Our target was a DUF302 domain-containing protein.

Its sequence: MNLPKPGKGAFFLTALLLSTLVLPASPGWTQTLPKPEVVGSSWVYKTQGLYHNVRDDLVQAIQDEGLVISYTAHLASMLRRTADATGAKKQVYENAESLLFCSAELTYELTLSNPHNITLCPYSISIYTLSETPDTVNLSIRAPELEQADYAAVHQLLEQIIAGTLSW

The starting nanobody: QVQLQESGGGLVQAGGSLRLSCAASGSTGSILLMGWYRQAPGKEREQVAGITSGGSTLYADSVKGRFTISRDNDTVYLQMNSLKPEDTAVYYCAAVALIDGSRYGPKLYWGQGTQVTVSS

The two are predicted to dock like this:
Amino acid sequence: MNLPKPGKGAFFLTALLLSTLVLPASPGWTQTLPKPEVVGSSWVYKTQGLYHNVRDDLVQAIQDEGLVISYTAHLASMLRRTADATGAKKQVYENAESLLFCSAELTYELTLSNPHNITLCPYSISIYTLSETPDTVNLSIRAPELEQADYAAVHQLLEQIIAGTLSW
Amino acid sequence: QVQLQESGGGLVQAGGSLRLSCAASGSTGSILLMGWYRQAPGKEREQVAGITSGGSTLYADSVKGRFTISRDNDTVYLQMNSLKPEDTAVYYCAAVALIDGSRYGPKLYWGQGTQVTVSS
């Protein structure tokens, strides 16, 4: 008996259907660092969202680098508390904080080579919303300069933390 | 000890273009920041453009919109378009590198420079 077999067409069709079910690769995400706005001596990264959500992501990104936040400066609340004494008439920020932290390893390396690099610690990232645009969250760091080589190492860490905060 | 080698300089007519390249070698560490400076005769050296390891860029106001810095690993490029006679200078590559983080910290390194001459 010839098994008239499952014809080549039936097996080829089954194999071709399996071939044609090869799913396209998922679109690759382009993993680029967002471009900052350069404003004076600051690099400002902007994102849309709720302040507290972005702040929580920033805290997590700092902790993901193995770092501990040693202090948080509450600039918006300080400016509100002092407005009468300073004669301030305009509330610039809805929310504003600076998160201060160091890397023990990086700070040791920088101060070993030059003990006056102690002034680079603590490192900081400022997070704030302007009163006019409360849904735009700003993350700001000091701009790098080629002739400030020791700060360039700190700046690289700060950019990594910002990239992590912006979900990259 | 990082060595920087520039190329691509030369003589060009005003309105023309040049592309400078700078390759870094000798480093086993991280190159944190690369860029270009220039120095015209009788003038102070000035920063032209810089690029971080993350790809963020900065430019002098005098070159914004005409010059583009880019980076591929340890090679940096400066595309110079719409060149003007006032762009005539020696162009120096610069890099900040961390070679031995426990001993020397980050250092700024310079290339030997390449002449760019823009004739009117």

Every structure and binding outcome here was predicted by computer, not measured.

We began by swapping the binder's Leu108 to Ala, numbering sequentially along the chain. This CDR3 leucine lay against the target's Leu146 and Glu147. With the swap built in, the target was predicted to find the binder a looser partner. No reliable bound arrangement emerged, but alanine was probably too short to cover that loop. We kept the starting design as our baseline.

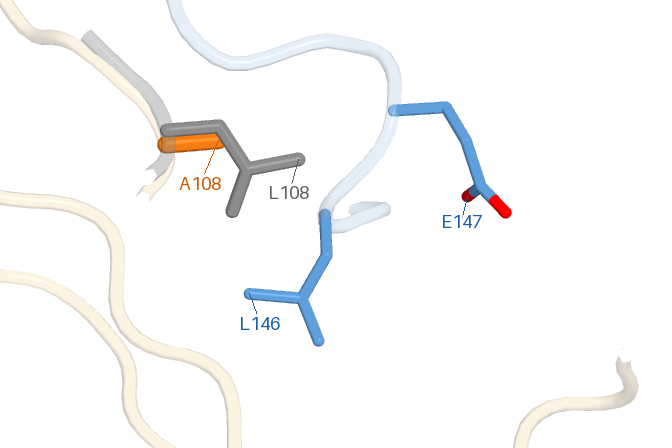
Leu108 to Ala beside target Leu146 and Glu147, with the old side chain gray, the new one orange and target residues blue. The close-ups each come from a single predicted structure, whose polar contacts are dashed; the text counts only contacts that most of the models share.

The next step paired Leu33 to Lys in CDR1 with Ser102 to Tyr in CDR3. The leucine touched target Leu146, while the serine had no regular partner. Against the baseline, the pair lowered predicted affinity. The binder's placement became uncertain. Putting a charge against a hydrophobic side chain may have been costly, though the tyrosine could also have contributed.

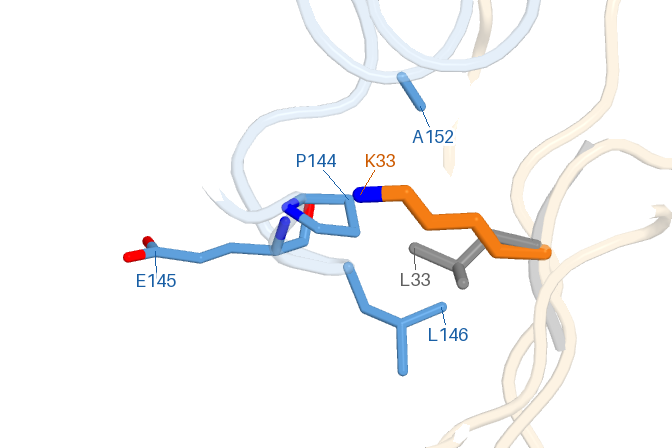
Leu33 to Lys, with target Pro144, Glu145, Leu146 and Ala152.

Then came Met34 to Ile, at a binder residue that only grazed target Leu146. Modelled binding was impaired, and no convincing complex formed. So faint a contact hardly explained the loss; perhaps the branched isoleucine disturbed the nanobody's own packing beneath CDR1.

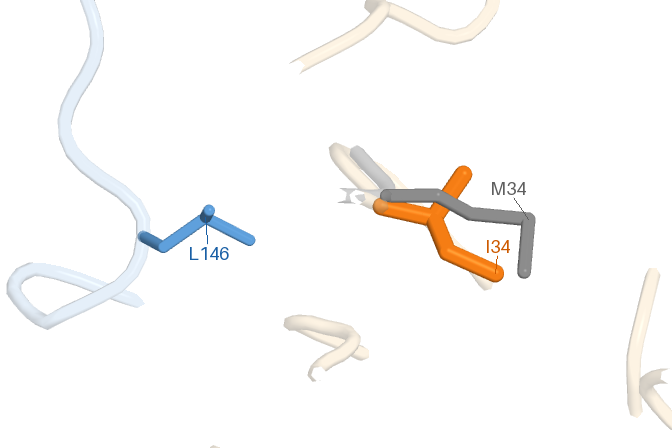
Met34 to Ile, with target Leu146.

Next we had Ser30 to Arg in CDR1 and Gly105 to Thr in CDR3. The serine had no consistent contact, and the glycine brushed target Ser113. The predicted effect on the binder's hold: neither appreciably tighter nor looser. Arg30 just reached target Gln156, and Thr105 target Glu109. Binder Arg103 and Tyr104 gained polar bonds to target Glu105, while binder Leu32 left target Ala152. Gains and losses may have balanced, and the baseline stood.

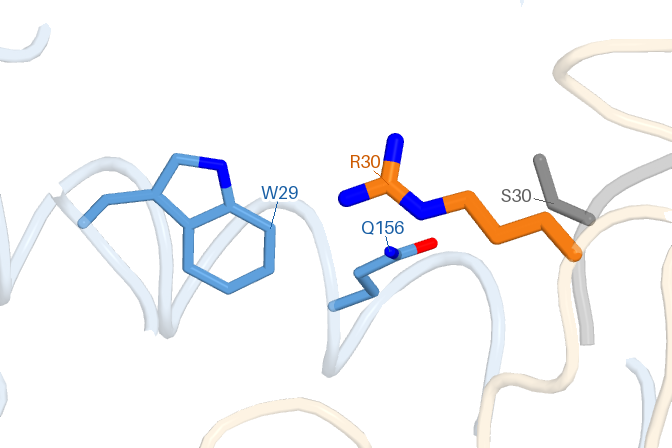
Ser30 to Arg, with target Trp29 and Gln156.

The following step combined Gly54 to Phe in CDR2 with Pro106 to Ala in CDR3. The glycine skimmed target Glu159, and the proline rested on target Leu110, Ala149 and Asp150. The target was expected to find this version a tighter partner, and it became the baseline. Phe54 spread over the target's Gln31, Leu33, Glu159 and Gln160, while Ala106 retained only Ala149. In the binder's framework, Tyr37 gained a hydrogen bond to the backbone of target Glu147. Surface buried by the new ring was a plausible explanation, but neither swap was tested alone.

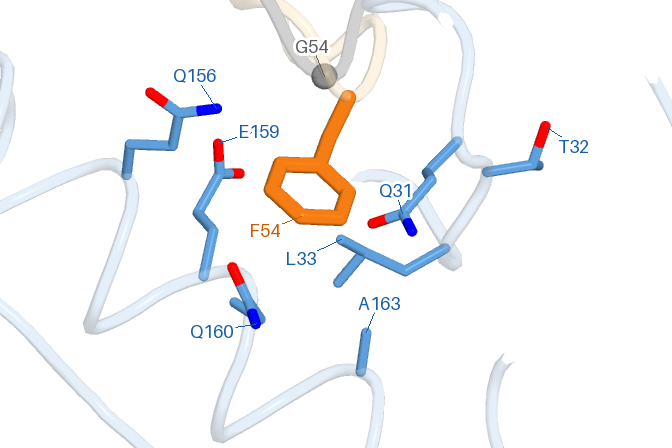
Gly54 to Phe, with target Gln31, Leu33, Glu159 and Gln160.

We turned to Thr52 to Ser in CDR2 and Val96 to Ile in CDR3. The threonine sat against target Trp43 and hydrogen-bonded to Glu159; the valine met target Leu146, Ala149 and Ala152. Relative to the baseline, computed affinity fell. With no dependable structure, we could only infer that the binder missed threonine's methyl group, lacked room for isoleucine, or both.

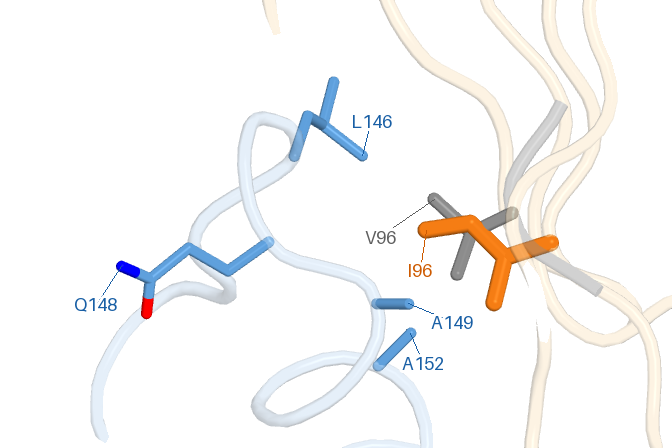
Val96 to Ile, with target Leu146, Ala149 and Ala152.

Within CDR2, we then tried Ser53 to Leu and Ser56 to Phe. Ser53 hydrogen-bonded to target Gln156, and Ser56 to target Glu159 while nestling against Pro36 and Trp43. Predicted binding was impaired, and the binder found no settled position. Both hydroxyls were gone, so lost hydrogen bonds were a likely cause, possibly compounded by crowding.

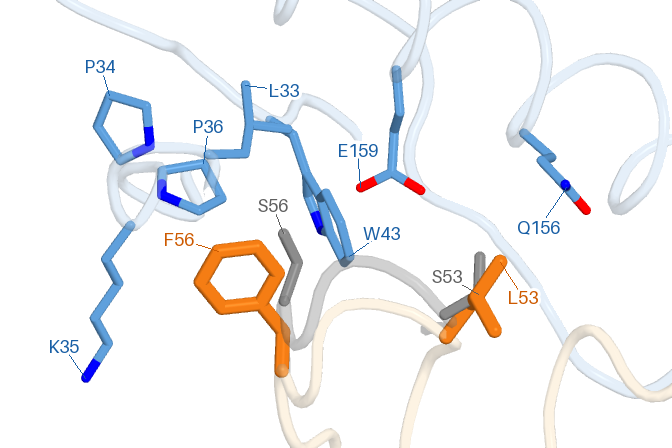
Ser53 to Leu and Ser56 to Phe, with target Pro36, Trp43, Gln156 and Glu159.

The next swap was Tyr104 to Leu, where the CDR3 ring lay along the target's helical Glu105, Leu106 and Glu109. The effect on the modelled hold: about the same. Leucine only brushed target Glu109 and Ser113, and binder Arg103 lost its salt bridge to Glu105. A new backbone hydrogen bond from binder Ala106 to target Asp150 may have compensated. We stayed with tyrosine.

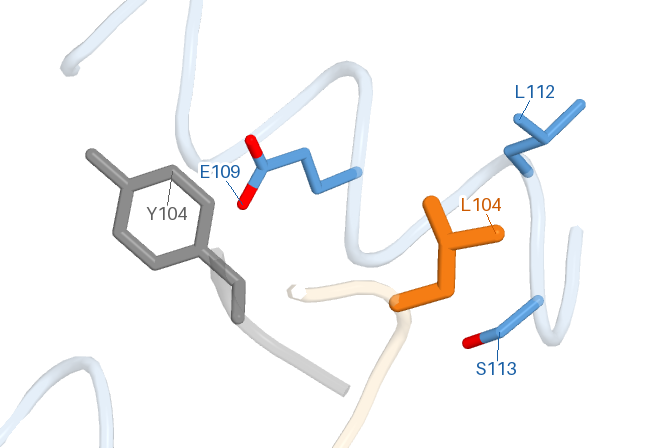
Tyr104 to Leu, with target Glu109, Leu112 and Ser113.

Val96 to Ala brought us back to the binder residue facing target Leu146, Ala149 and Ala152. This swap was predicted to give the target a tighter partner, and it entered the baseline. Alanine touched only Ala149, so added contact was not the explanation. A cramped site would fit both this result and the earlier loss with isoleucine, although that swap had a companion.

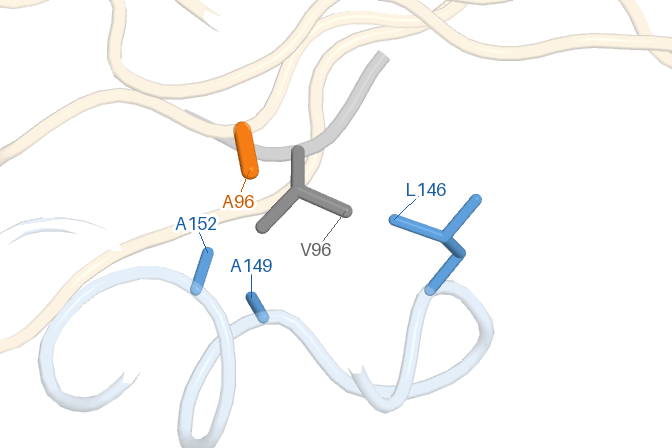
Val96 to Ala, with target Leu146, Ala149 and Ala152.

In CDR2 we next paired Ser53 to Arg with Phe54 to Tyr. The serine bonded to target Gln156, and the ring covered target Gln31, Leu33, Glu159, Gln160 and Ala163. The pair kept computed affinity near baseline and was not adopted. Arg53 merely grazed Gln156, while Tyr54 kept all the ring's partners except Gln31. That suggested the hydrogen bond at 53 was dispensable, at least with an aromatic neighbor.

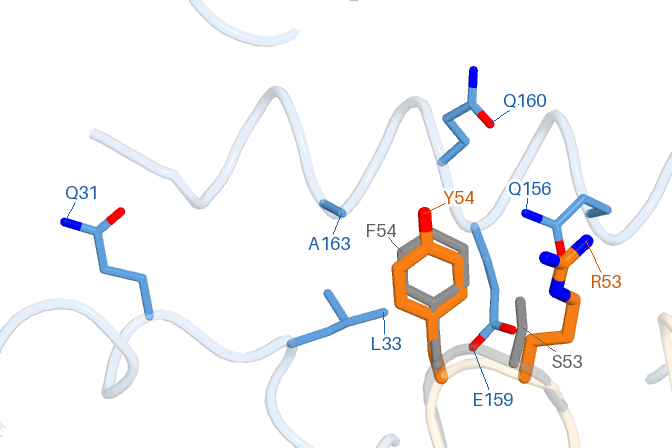
Ser53 to Arg and Phe54 to Tyr, with target Leu33, Gln156, Glu159 and Gln160.

Then came Ala106 to Trp, at a CDR3 residue touching target Ala149. Binding under this swap was predicted to be impaired. Tryptophan reached target Leu110 and Ala153 as well, but binder Gly105 lost its backbone hydrogen bond to target Glu109. The bulky ring may have displaced the loop, costing more than its new contacts repaid.

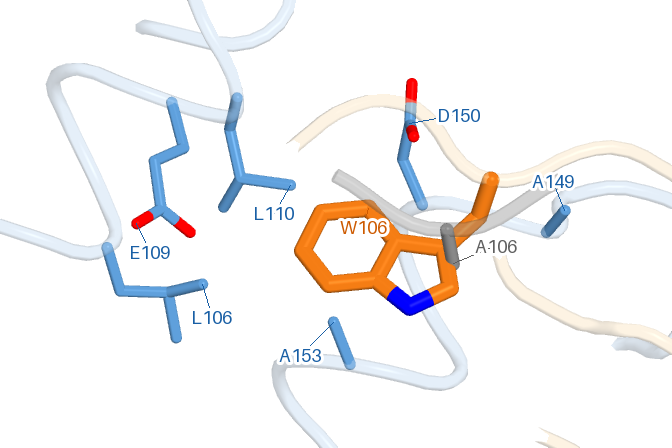
Ala106 to Trp, with target Glu109, Leu110, Ala149 and Ala153.

Another step joined Thr52 to Val with Phe54 to Trp. The binder's threonine touched target Trp43 and bonded to Glu159, and its phenylalanine lay between target Leu33 and the helix around Gln160. The predicted effect on the hold: far looser. No trustworthy complex emerged. Valine resembles threonine in shape but lacks its hydroxyl, so Glu159 presumably lost a partner; tryptophan may also have been too large.

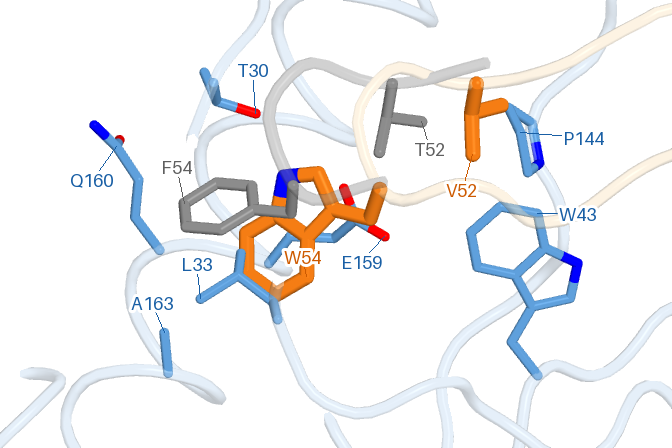
Thr52 to Val and Phe54 to Trp, with target Leu33, Trp43, Glu159 and Gln160.

We moved to Gly105 to Val in CDR3, where the glycine's backbone bonded to target Glu109. With valine engineered in, the target was expected to find a tighter partner, and we carried it forward. In place of that bond, Val105 pressed against target Glu109 and Ser113, and binder Leu108 gained contact with target Leu146. Valine probably filled space beside the helix. The more polar threonine had brought no clear gain here, though in a different background and with another swap.

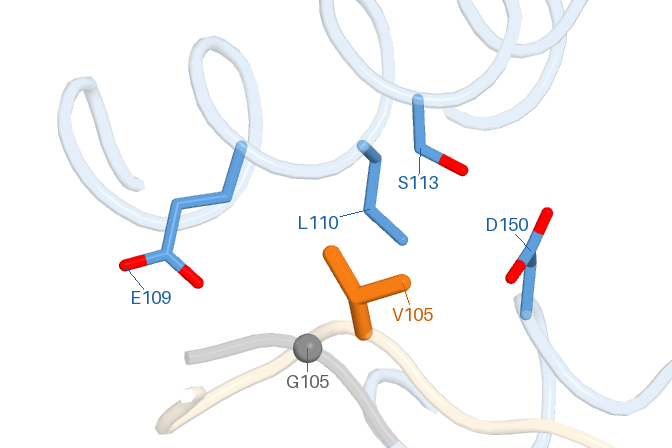
Gly105 to Val, with target Glu109, Leu110 and Ser113.

Next was Ile31 to Pro, at a CDR1 residue with no lasting target contact. Compared with the baseline, it raised predicted affinity, and we kept it. Proline had no steady partner either, and some contacts elsewhere disappeared, including the bond from binder Tyr37 to target Glu147. The contacts left the gain unexplained; proline may have stiffened the loop in a useful shape.

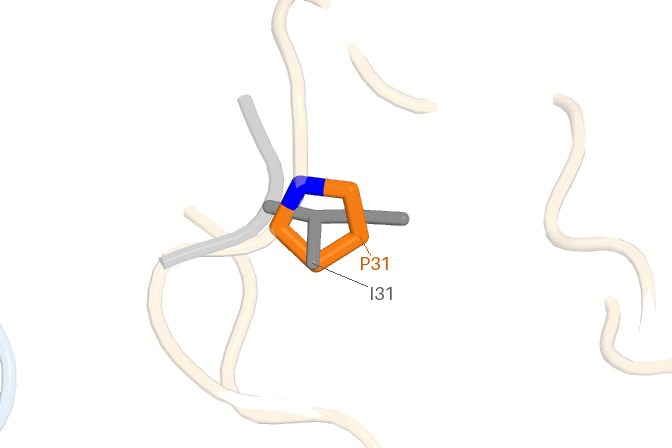
Ile31 to Pro, with no target residue near enough to draw.

Ser56 to Val changed the CDR2 residue that rested on target Pro36 and Trp43 and bonded to Glu159. Modelled binding was severely impaired. Valine still touched Pro36 and Trp43, but the hydrogen bond was gone. As this swap came alone, it showed that serine itself mattered, probably as a small donor to the glutamate. The earlier loss involving phenylalanine here fitted that reading.

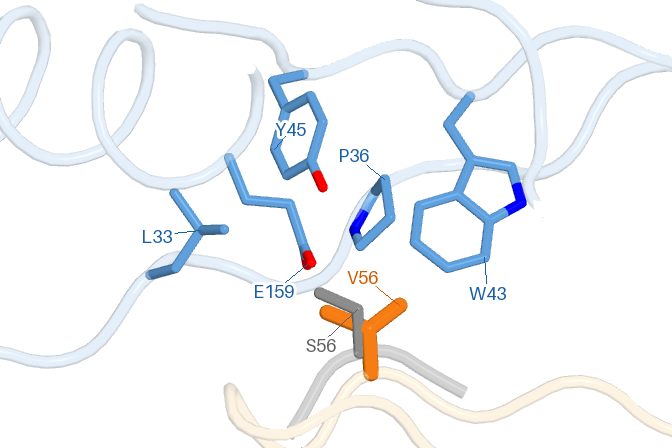
Ser56 to Val, with target Pro36, Trp43 and Glu159.

We then combined the binder's Leu33 to Met, Leu58 to Ala and Asp100 to Pro, one in each CDR. The first leucine touched target Leu146, the second touched target Trp43, and the aspartate had no regular partner. The computed effect on the hold: tighter, making this the baseline. Met33 kept Leu146 and added target Pro144 and Ala152, Ala58 still met Trp43, and Pro100 stayed unengaged. Flexible, nonpolar methionine may have suited this patch in a way lysine had not, but the credit could not be divided among the swaps.

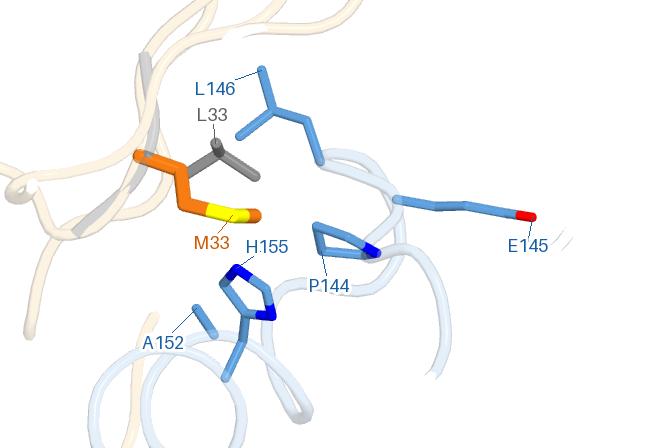
Leu33 to Met, with target Pro144, Leu146 and Ala152.

That design was the best overall, with far better predicted binding than the start. It carried Ile31 to Pro, Leu33 to Met, Gly54 to Phe, Leu58 to Ala, Val96 to Ala, Asp100 to Pro, Gly105 to Val and Pro106 to Ala.

Its sequence: QVQLQESGGGLVQAGGSLRLSCAASGSTGSPLMMGWYRQAPGKEREQVAGITSFGSTAYADSVKGRFTISRDNDTVYLQMNSLKPEDTAVYYCAAAALIPGSRYVAKLYWGQGTQVTVSS

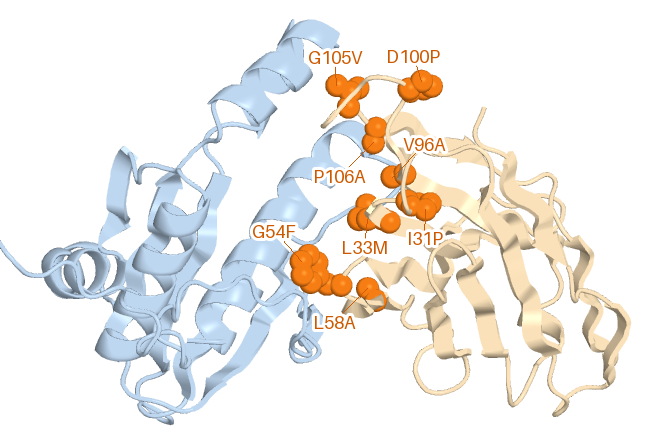
The whole final complex, with the target pale blue, the binder pale orange and side chains that differ from the start as orange spheres.

So what did this target want? Around its Trp43 and Glu159, the predictions favored small hydroxyl side chains, most clearly Ser56 and probably Thr52. Beside them, phenylalanine or tyrosine at binder position 54 covered target Leu33 and the neighboring helix. Around target Leu146, they favored hydrophobic cover from the binder's Met33, Tyr37 and Leu108. Facing target Ala149, they favored small residues, with alanine at binder positions 96 and 106. Along the helix from target Glu105 to Ser113, they favored compact valine at binder position 105, while the binder's Ser102, Arg103 and the apparently replaceable Tyr104 offered polar partners to the glutamates. Proline at binder position 31 helped without steady contact of its own.

The predictions argued against removing the hydroxyls next to target Glu159, shortening binder Leu108, putting isoleucine at 34 or placing a large ring at 106. Less certainly, since those swaps came in pairs, they disfavored a positive charge at binder position 33 and extra bulk at 96.